The starting design is a 73-residue minibinder that lays two helices against a largely helical patch of its target, a STAS domain-containing protein from a Myxococcales bacterium. Every structure and outcome described here is a computed prediction, not a laboratory measurement.

Target sequence: MNELDFKADEFEVAANRDGEELLLRTSGTADARVEPDLAALLDRVHVRVLGDGIRRVIVDLRELEFMNSSCFKGFVTWIVRVRRLPEPEQYHIRFRPSAQHHWQKRSLHAISYFGGELVTIEGT

Starting binder sequence: MDEERRREREDREIAELEKGLEELEREAVEAARAYRRRRKSGGSYDDSWYYFYLWLIEMLRKIIEEKRRRRRQ

Co-folded model of the target and the binder:
């Protein structure tokens, strides 16, 4: 849990495990300065999910005010990595977007093509 | 493992990716229009989203081509 948390001046990720699910609650503003840190966090998430038998990761974006497009590249890289796993090791990624930030849904829809059945976007 | 089922699954995946590519290309056109409008107005629109869609298109094309190469082998 501690290794999956991340906190910067304006951006935070809090990780909570519930059974076979891992919840990543994001908040604040993710600009280009945090892109490498987000990529590193997703790498740690990937390793932990595989090691602990987690079947689904929920990325909660409801409290996220802003995300730079370069940070969305991190999600794409992560999705492609999961898709390239052997099928029994593949896990699901679910994005929980904000109802207030319609730009999230457009961007998430675009990146979901990389995940096929492995990626869902709530509310769609 | 059943080779025919694997090939059929791969063909479906390629078709789905190609459909996604068409959608991304349409979204990139829309983003380009927004980019041009922002330039005219001295704009508040973030033009990095146009480049983001171009990056997605290039990435998806590479994935599709890789899968097509493997399918032909």

The binder's second helix makes most of the contacts. Its Trp49, Phe52 and Trp55 cover the target's Ser69, Phe72, Lys73 and Val76, while its Leu56, Met59, Leu60 and Ile63 gather around target Phe114. The first helix passes target Ala110 and Tyr113, and salt bridges join binder Arg9 and Glu66 to target Glu87 and Arg84. Replacements are always made in the binder, on the running best, which at first is this design.

The first candidate is Leu56Tyr, in the second helix, where the leucine rests against target Val76 and Phe114. The predicted verdict is a large setback. The variant has no reliable bound arrangement, so there are no new contacts to read. A plausible inference is that tyrosine's rigid ring and hydroxyl fit poorly in a nonpolar space that accommodates leucine.

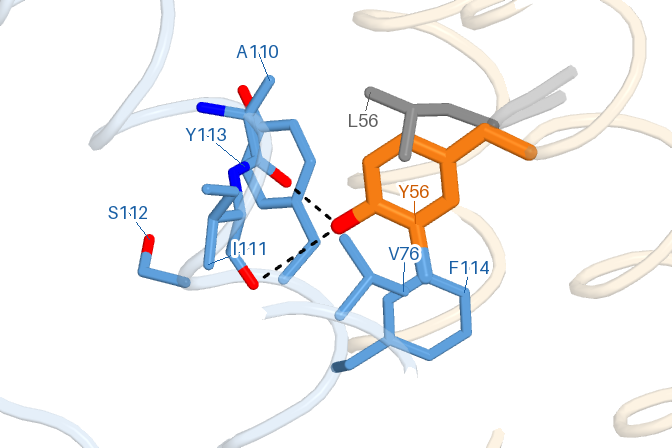
Leu56Tyr is shown with the old side chain in gray, the new one in orange and target residues, including Val76 and Phe114, in blue. Throughout, dashed lines are the polar contacts of just the one model drawn; some don't hold up in repeat predictions, and the text doesn't count them.

The next candidate combines Gly20Met, Trp55Met and Leu56Arg. The glycine, in the first helix, grazes target Tyr113, the tryptophan lies on target Lys73 and Val76, and the leucine meets target Val76 and Phe114. Binding is expected to fall sharply relative to the running best, which is kept. The variant cannot be placed with confidence. Burying arginine's charge is one likely cost, but crowding at position 20 or losing the tryptophan ring could also contribute.

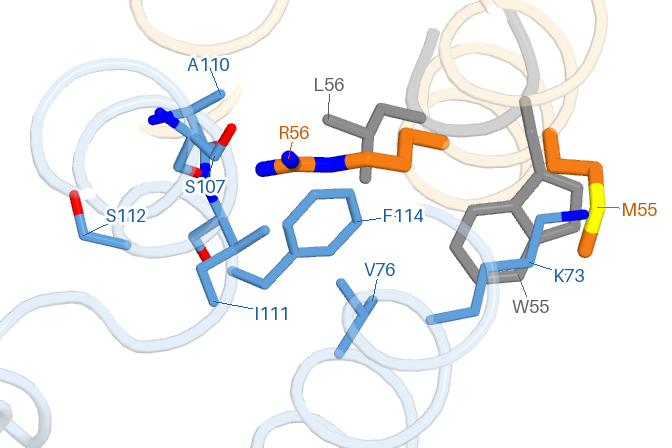
Leu56Arg and Trp55Met are laid onto the earlier design's pose near target Lys73, Val76 and Phe114.

Glu16His changes a first-helix glutamate that has no lasting contact with the target. Assuming the binder acquires it, the complex is predicted to be about as stable as before, and the running best stands. The histidine leans on target Tyr113, and binder Trp49 picks up target Asn68. Contact between rings is often favorable, but here it seems to add little.

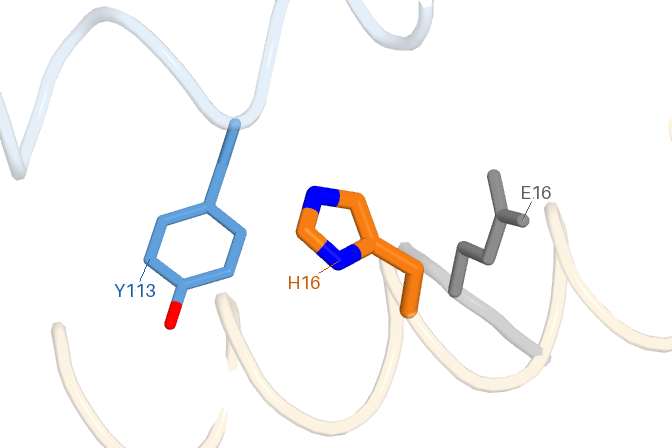
Glu16His is shown beside target Tyr113.

Ser48Ala removes a second-helix hydroxyl that hydrogen-bonds to target Ser69. Set against the running best, the variant is predicted to bind about equally, so serine stays. Alanine makes no steady contact. The lost bond is probably worth little, as is common when water can serve as a substitute partner.

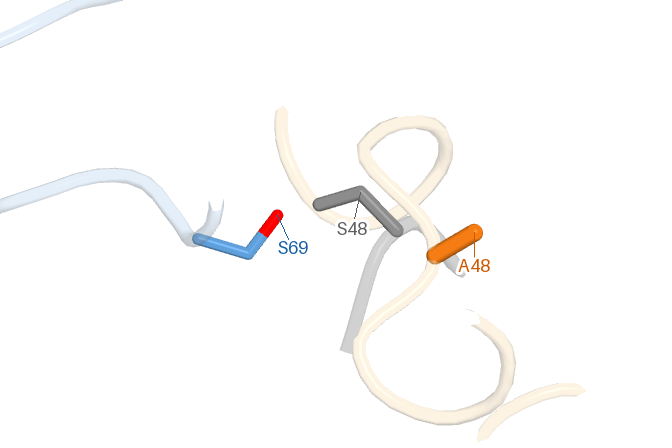
Ser48Ala is shown beside target Ser69.

Glu27Leu replaces a first-helix glutamate that only brushes target Arg106. In summary, the prediction is a neutral change, and it is not kept. Leucine skims target Arg106 and Ala110, and binder Trp49 gains contact with target Asn68. Such glancing contact probably buries too little nonpolar surface to matter.

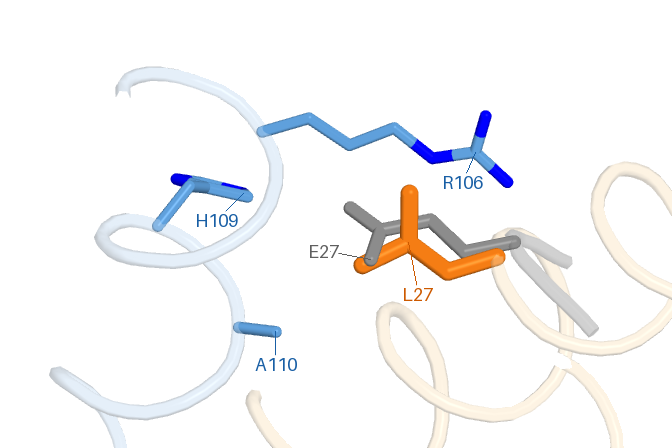
Glu27Leu appears with target Arg106, His109 and Ala110.

Arg9Asn replaces the first-helix arginine paired with target Glu87. With this replacement, binding is expected to stay level with the running best, which keeps its arginine. The shorter, uncharged asparagine has no steady partner. Exposed salt bridges often gain little over leaving both charges in water, which may explain the tolerance.

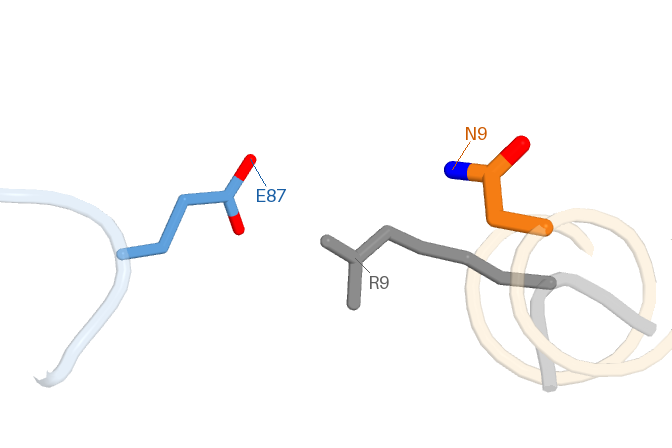
Arg9Asn appears with target Glu87.

Glu23Phe alters a first-helix glutamate lying against target Tyr113. If the binder acquires it, the complex is predicted to be more stable, and this candidate becomes the running best. Phenylalanine keeps the Tyr113 contact and also reaches target His109 and Ala110. Two rings and a methyl group likely make better neighbors for an aromatic side chain than for a carboxylate, which prefers to stay hydrated.

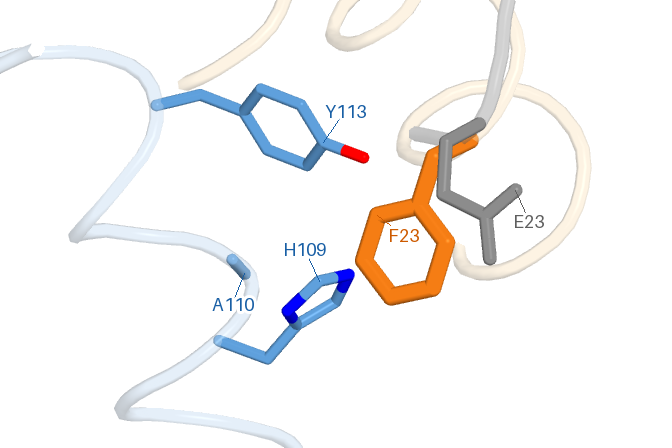
Glu23Phe is shown among target His109, Ala110 and Tyr113.

Phe23Gln, Tyr53Asn and Leu60Glu come together. The phenylalanine covers the patch just described, while on the second helix the tyrosine lightly meets target Arg106, Ser107 and Ala110 and the leucine presses on target Phe114. Compared with the running best, the variant is predicted to bind far more weakly, and it is dropped. No dependable pose emerges. All three replacements trade nonpolar surface for polar groups, which probably undermines packing, though their shares cannot be separated.

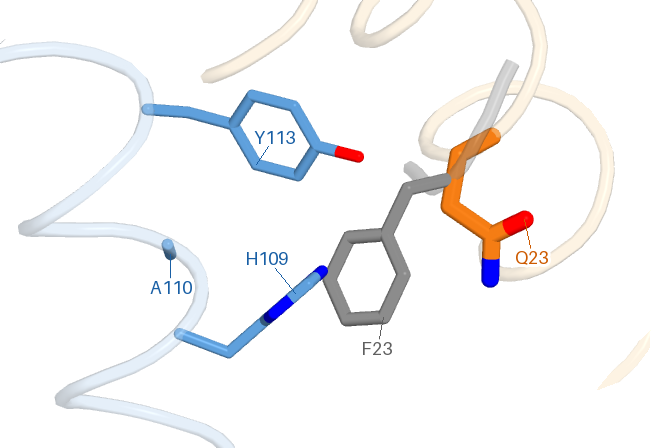
Phe23Gln is shown among target His109, Ala110 and Tyr113.

Met59Leu changes another second-helix neighbor of target Phe114. The computed result is a neutral change, and methionine remains. Leucine holds the same contact, and binder Leu24 now also meets target Phe114. Either aliphatic side chain seems able to cover this part of the ring.

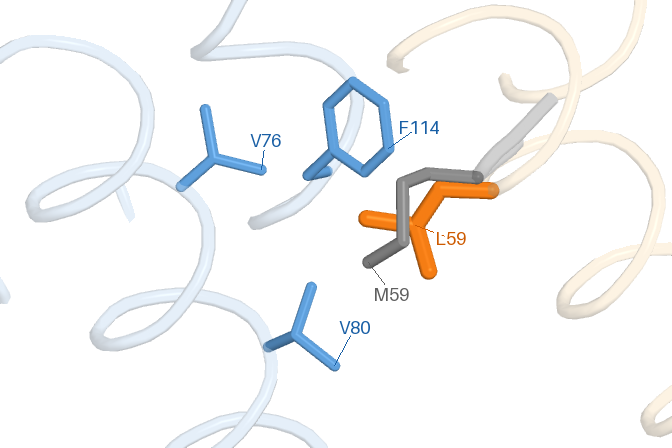
Met59Leu is drawn with target Val76, Val80 and Phe114.

Glu27Leu returns in the design carrying Phe23, where the glutamate forms a salt bridge with target Arg106. Binding is expected to stay level with the running best, so glutamate is retained. Leucine again only grazes target Arg106 and Ala110, and binder Leu17 loses contact with target Arg83. This salt bridge, too, appears dispensable.

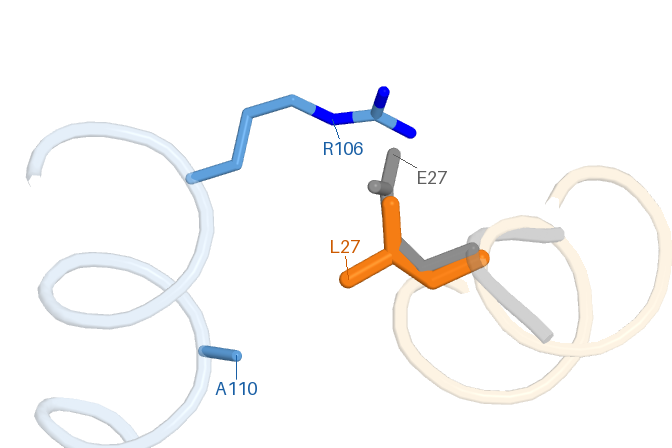
Glu27Leu is drawn with target Arg106 and Ala110.

Asp47Arg reverses the charge of a residue early in the second helix that has no steady target contact. With arginine there, the modelled complex is about as stable as before, and the running best is unchanged. Arginine finds no partner either, so charge at this position probably matters little.

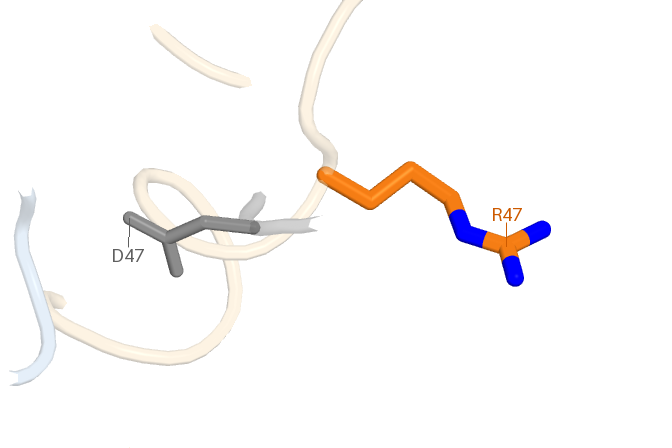
Asp47Arg is shown with the old binder laid onto the new pose and no target residue near enough to draw.

Asp47Pro replaces the same unengaged aspartate. Variant and running best are predicted to bind about the same, and aspartate stays. Proline also makes no steady contact. It usually disrupts the middle of a helix but is often accepted in the first turn, which may be why it is tolerated here.

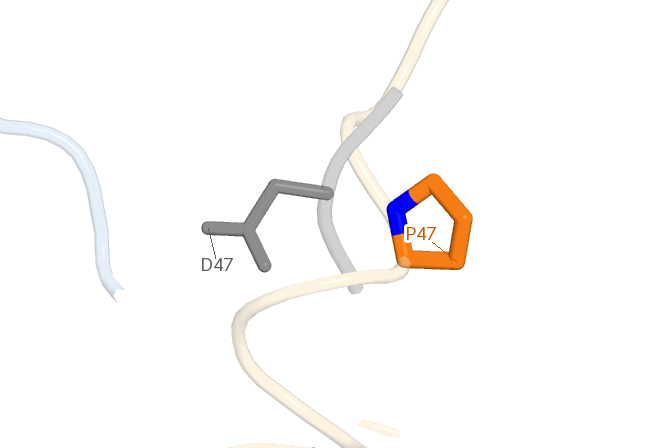
Asp47Pro is shown with the old binder laid onto the new pose and no target residue near enough to draw.

Leu24Met changes a first-helix leucine that sits on target Ala110. The predicted verdict is an improvement, and Met24 joins Phe23 in the running best. Methionine touches target Ala110, Tyr113 and Phe114, while binder Leu17 loses its contact with target Arg83. The flexible, unbranched chain may settle into this spot more comfortably than leucine does.

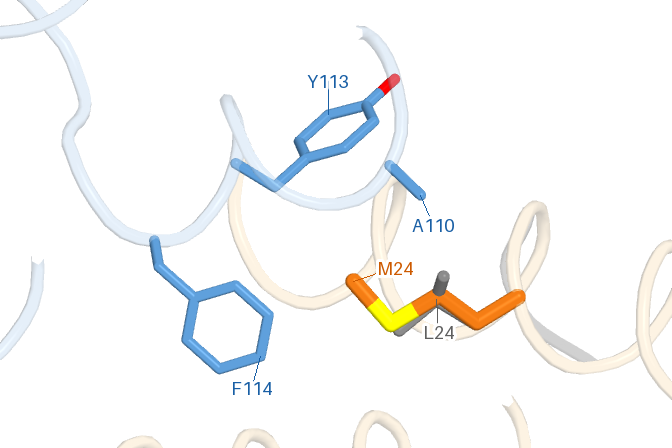
Leu24Met appears with target Ala110, Tyr113 and Phe114.

Met24Asn puts a short polar side chain in place of the methionine spanning those three target residues. Binding is expected to remain level with the running best, which keeps methionine. Asparagine rests on target Ala110 and hydrogen-bonds to its backbone, and binder Leu56 gains contacts with target Ala110 and Ile111. These gains plausibly offset the lost packing against the aromatic rings, giving one position two comparable chemical solutions.

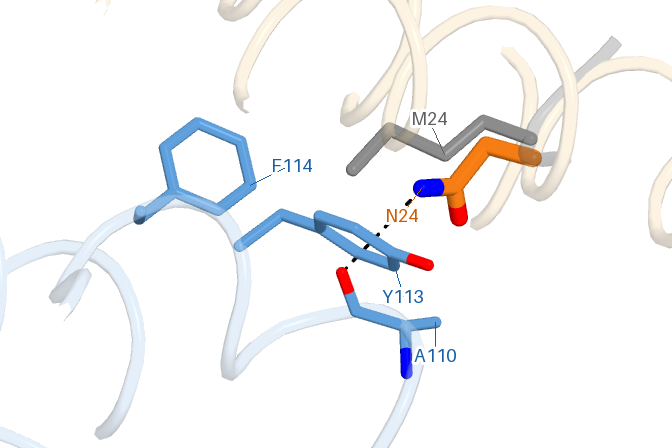
Met24Asn appears with target Ala110, Tyr113 and Phe114.

Glu16His is tried again, now with the glutamate just reaching target Tyr113. Assuming the binder takes it on, the predicted complex is about as stable as before, and the running best holds. Histidine makes fuller contact with that tyrosine, but once more this seems insufficient by itself.

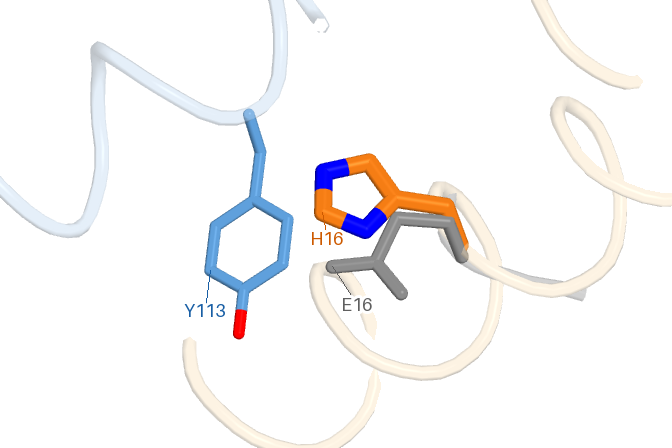
Glu16His is drawn next to target Tyr113.

Another candidate combines Glu16His, Met24Asn and Asp47Pro. The glutamate brushes target Tyr113, the methionine touches target Ala110, Tyr113 and Phe114, and the aspartate has no steady partner. Against the running best, the variant is predicted to bind more tightly, and all three replacements are carried forward. Histidine lies on target Tyr113, asparagine contacts target Ala110 and bonds to its backbone, and proline remains unengaged. Binder Leu56 again gains target Ala110 and Ile111. Each replacement is neutral when tried alone, and these contacts are the ones already seen, so they do not explain the gain. Small benefits may add up, but no single replacement can take the credit.

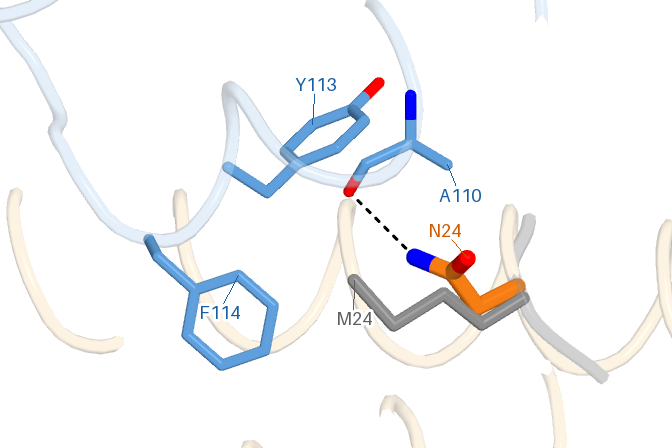
Met24Asn, from the combined candidate, is drawn with target Ala110, Tyr113 and Phe114.

Gly20Tyr adds a large ring where the first helix passes target Tyr113 with only faint contact. In summary, the prediction is a large setback, and glycine stays. The variant has no trustworthy placement on the target. Glycine's lack of a side chain probably lets the helices approach closely, so a faint contact need not mean there is room to fill.

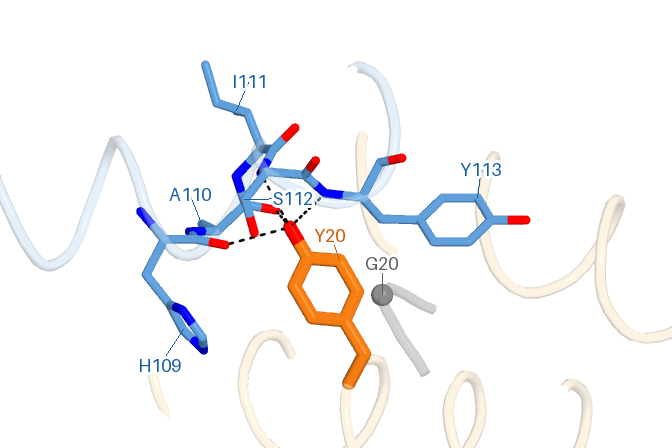
Gly20Tyr is shown with target His109 through Tyr113.

The best design overall carries Glu16His, Glu23Phe, Leu24Asn and Asp47Pro relative to the start. It is predicted to bind far better than the starting design, and its interface is modelled with confidence.

Final binder sequence: MDEERRREREDREIAHLEKGLEFNEREAVEAARAYRRRRKSGGSYDPSWYYFYLWLIEMLRKIIEEKRRRRRQ

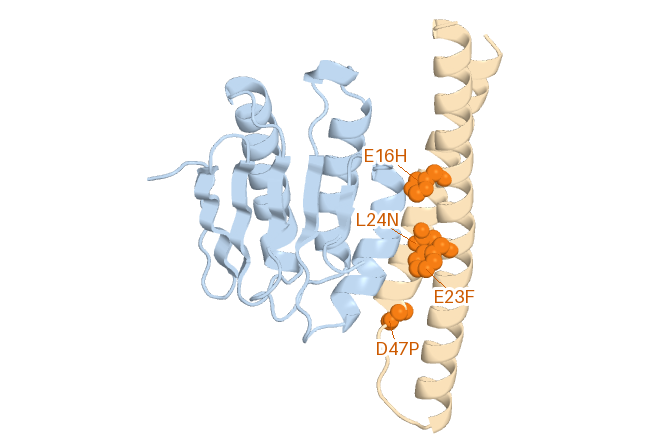
The whole final complex is shown with the target in pale blue, the binder in pale orange and the side chains that differ from the start as orange spheres.

Against this target, the predictions favor a binder with a continuous nonpolar face on its second helix. Aromatic Trp49, Phe52 and Trp55 cover the target helix from Ser69 to Val76, although none is tested alone. Aliphatic side chains at binder positions 56, 59, 60 and 63 surround target Phe114, with leucine preferred over tyrosine at 56 and either methionine or leucine serving at 59. On the first helix, they favor phenylalanine at 23, facing target His109, Ala110 and Tyr113, and at 24 either methionine for packing or asparagine for a bond to the target backbone. Asparagine does best in company with binder His16 and Pro47.

The salt bridges from binder positions 9 and 27 and the hydrogen bond from 48 can each be lost at little predicted cost. What the predictions argue against is a bulky ring at binder position 20 or 56 and, less certainly because those replacements come in groups, charged or polar side chains in the nonpolar cluster around target Phe114.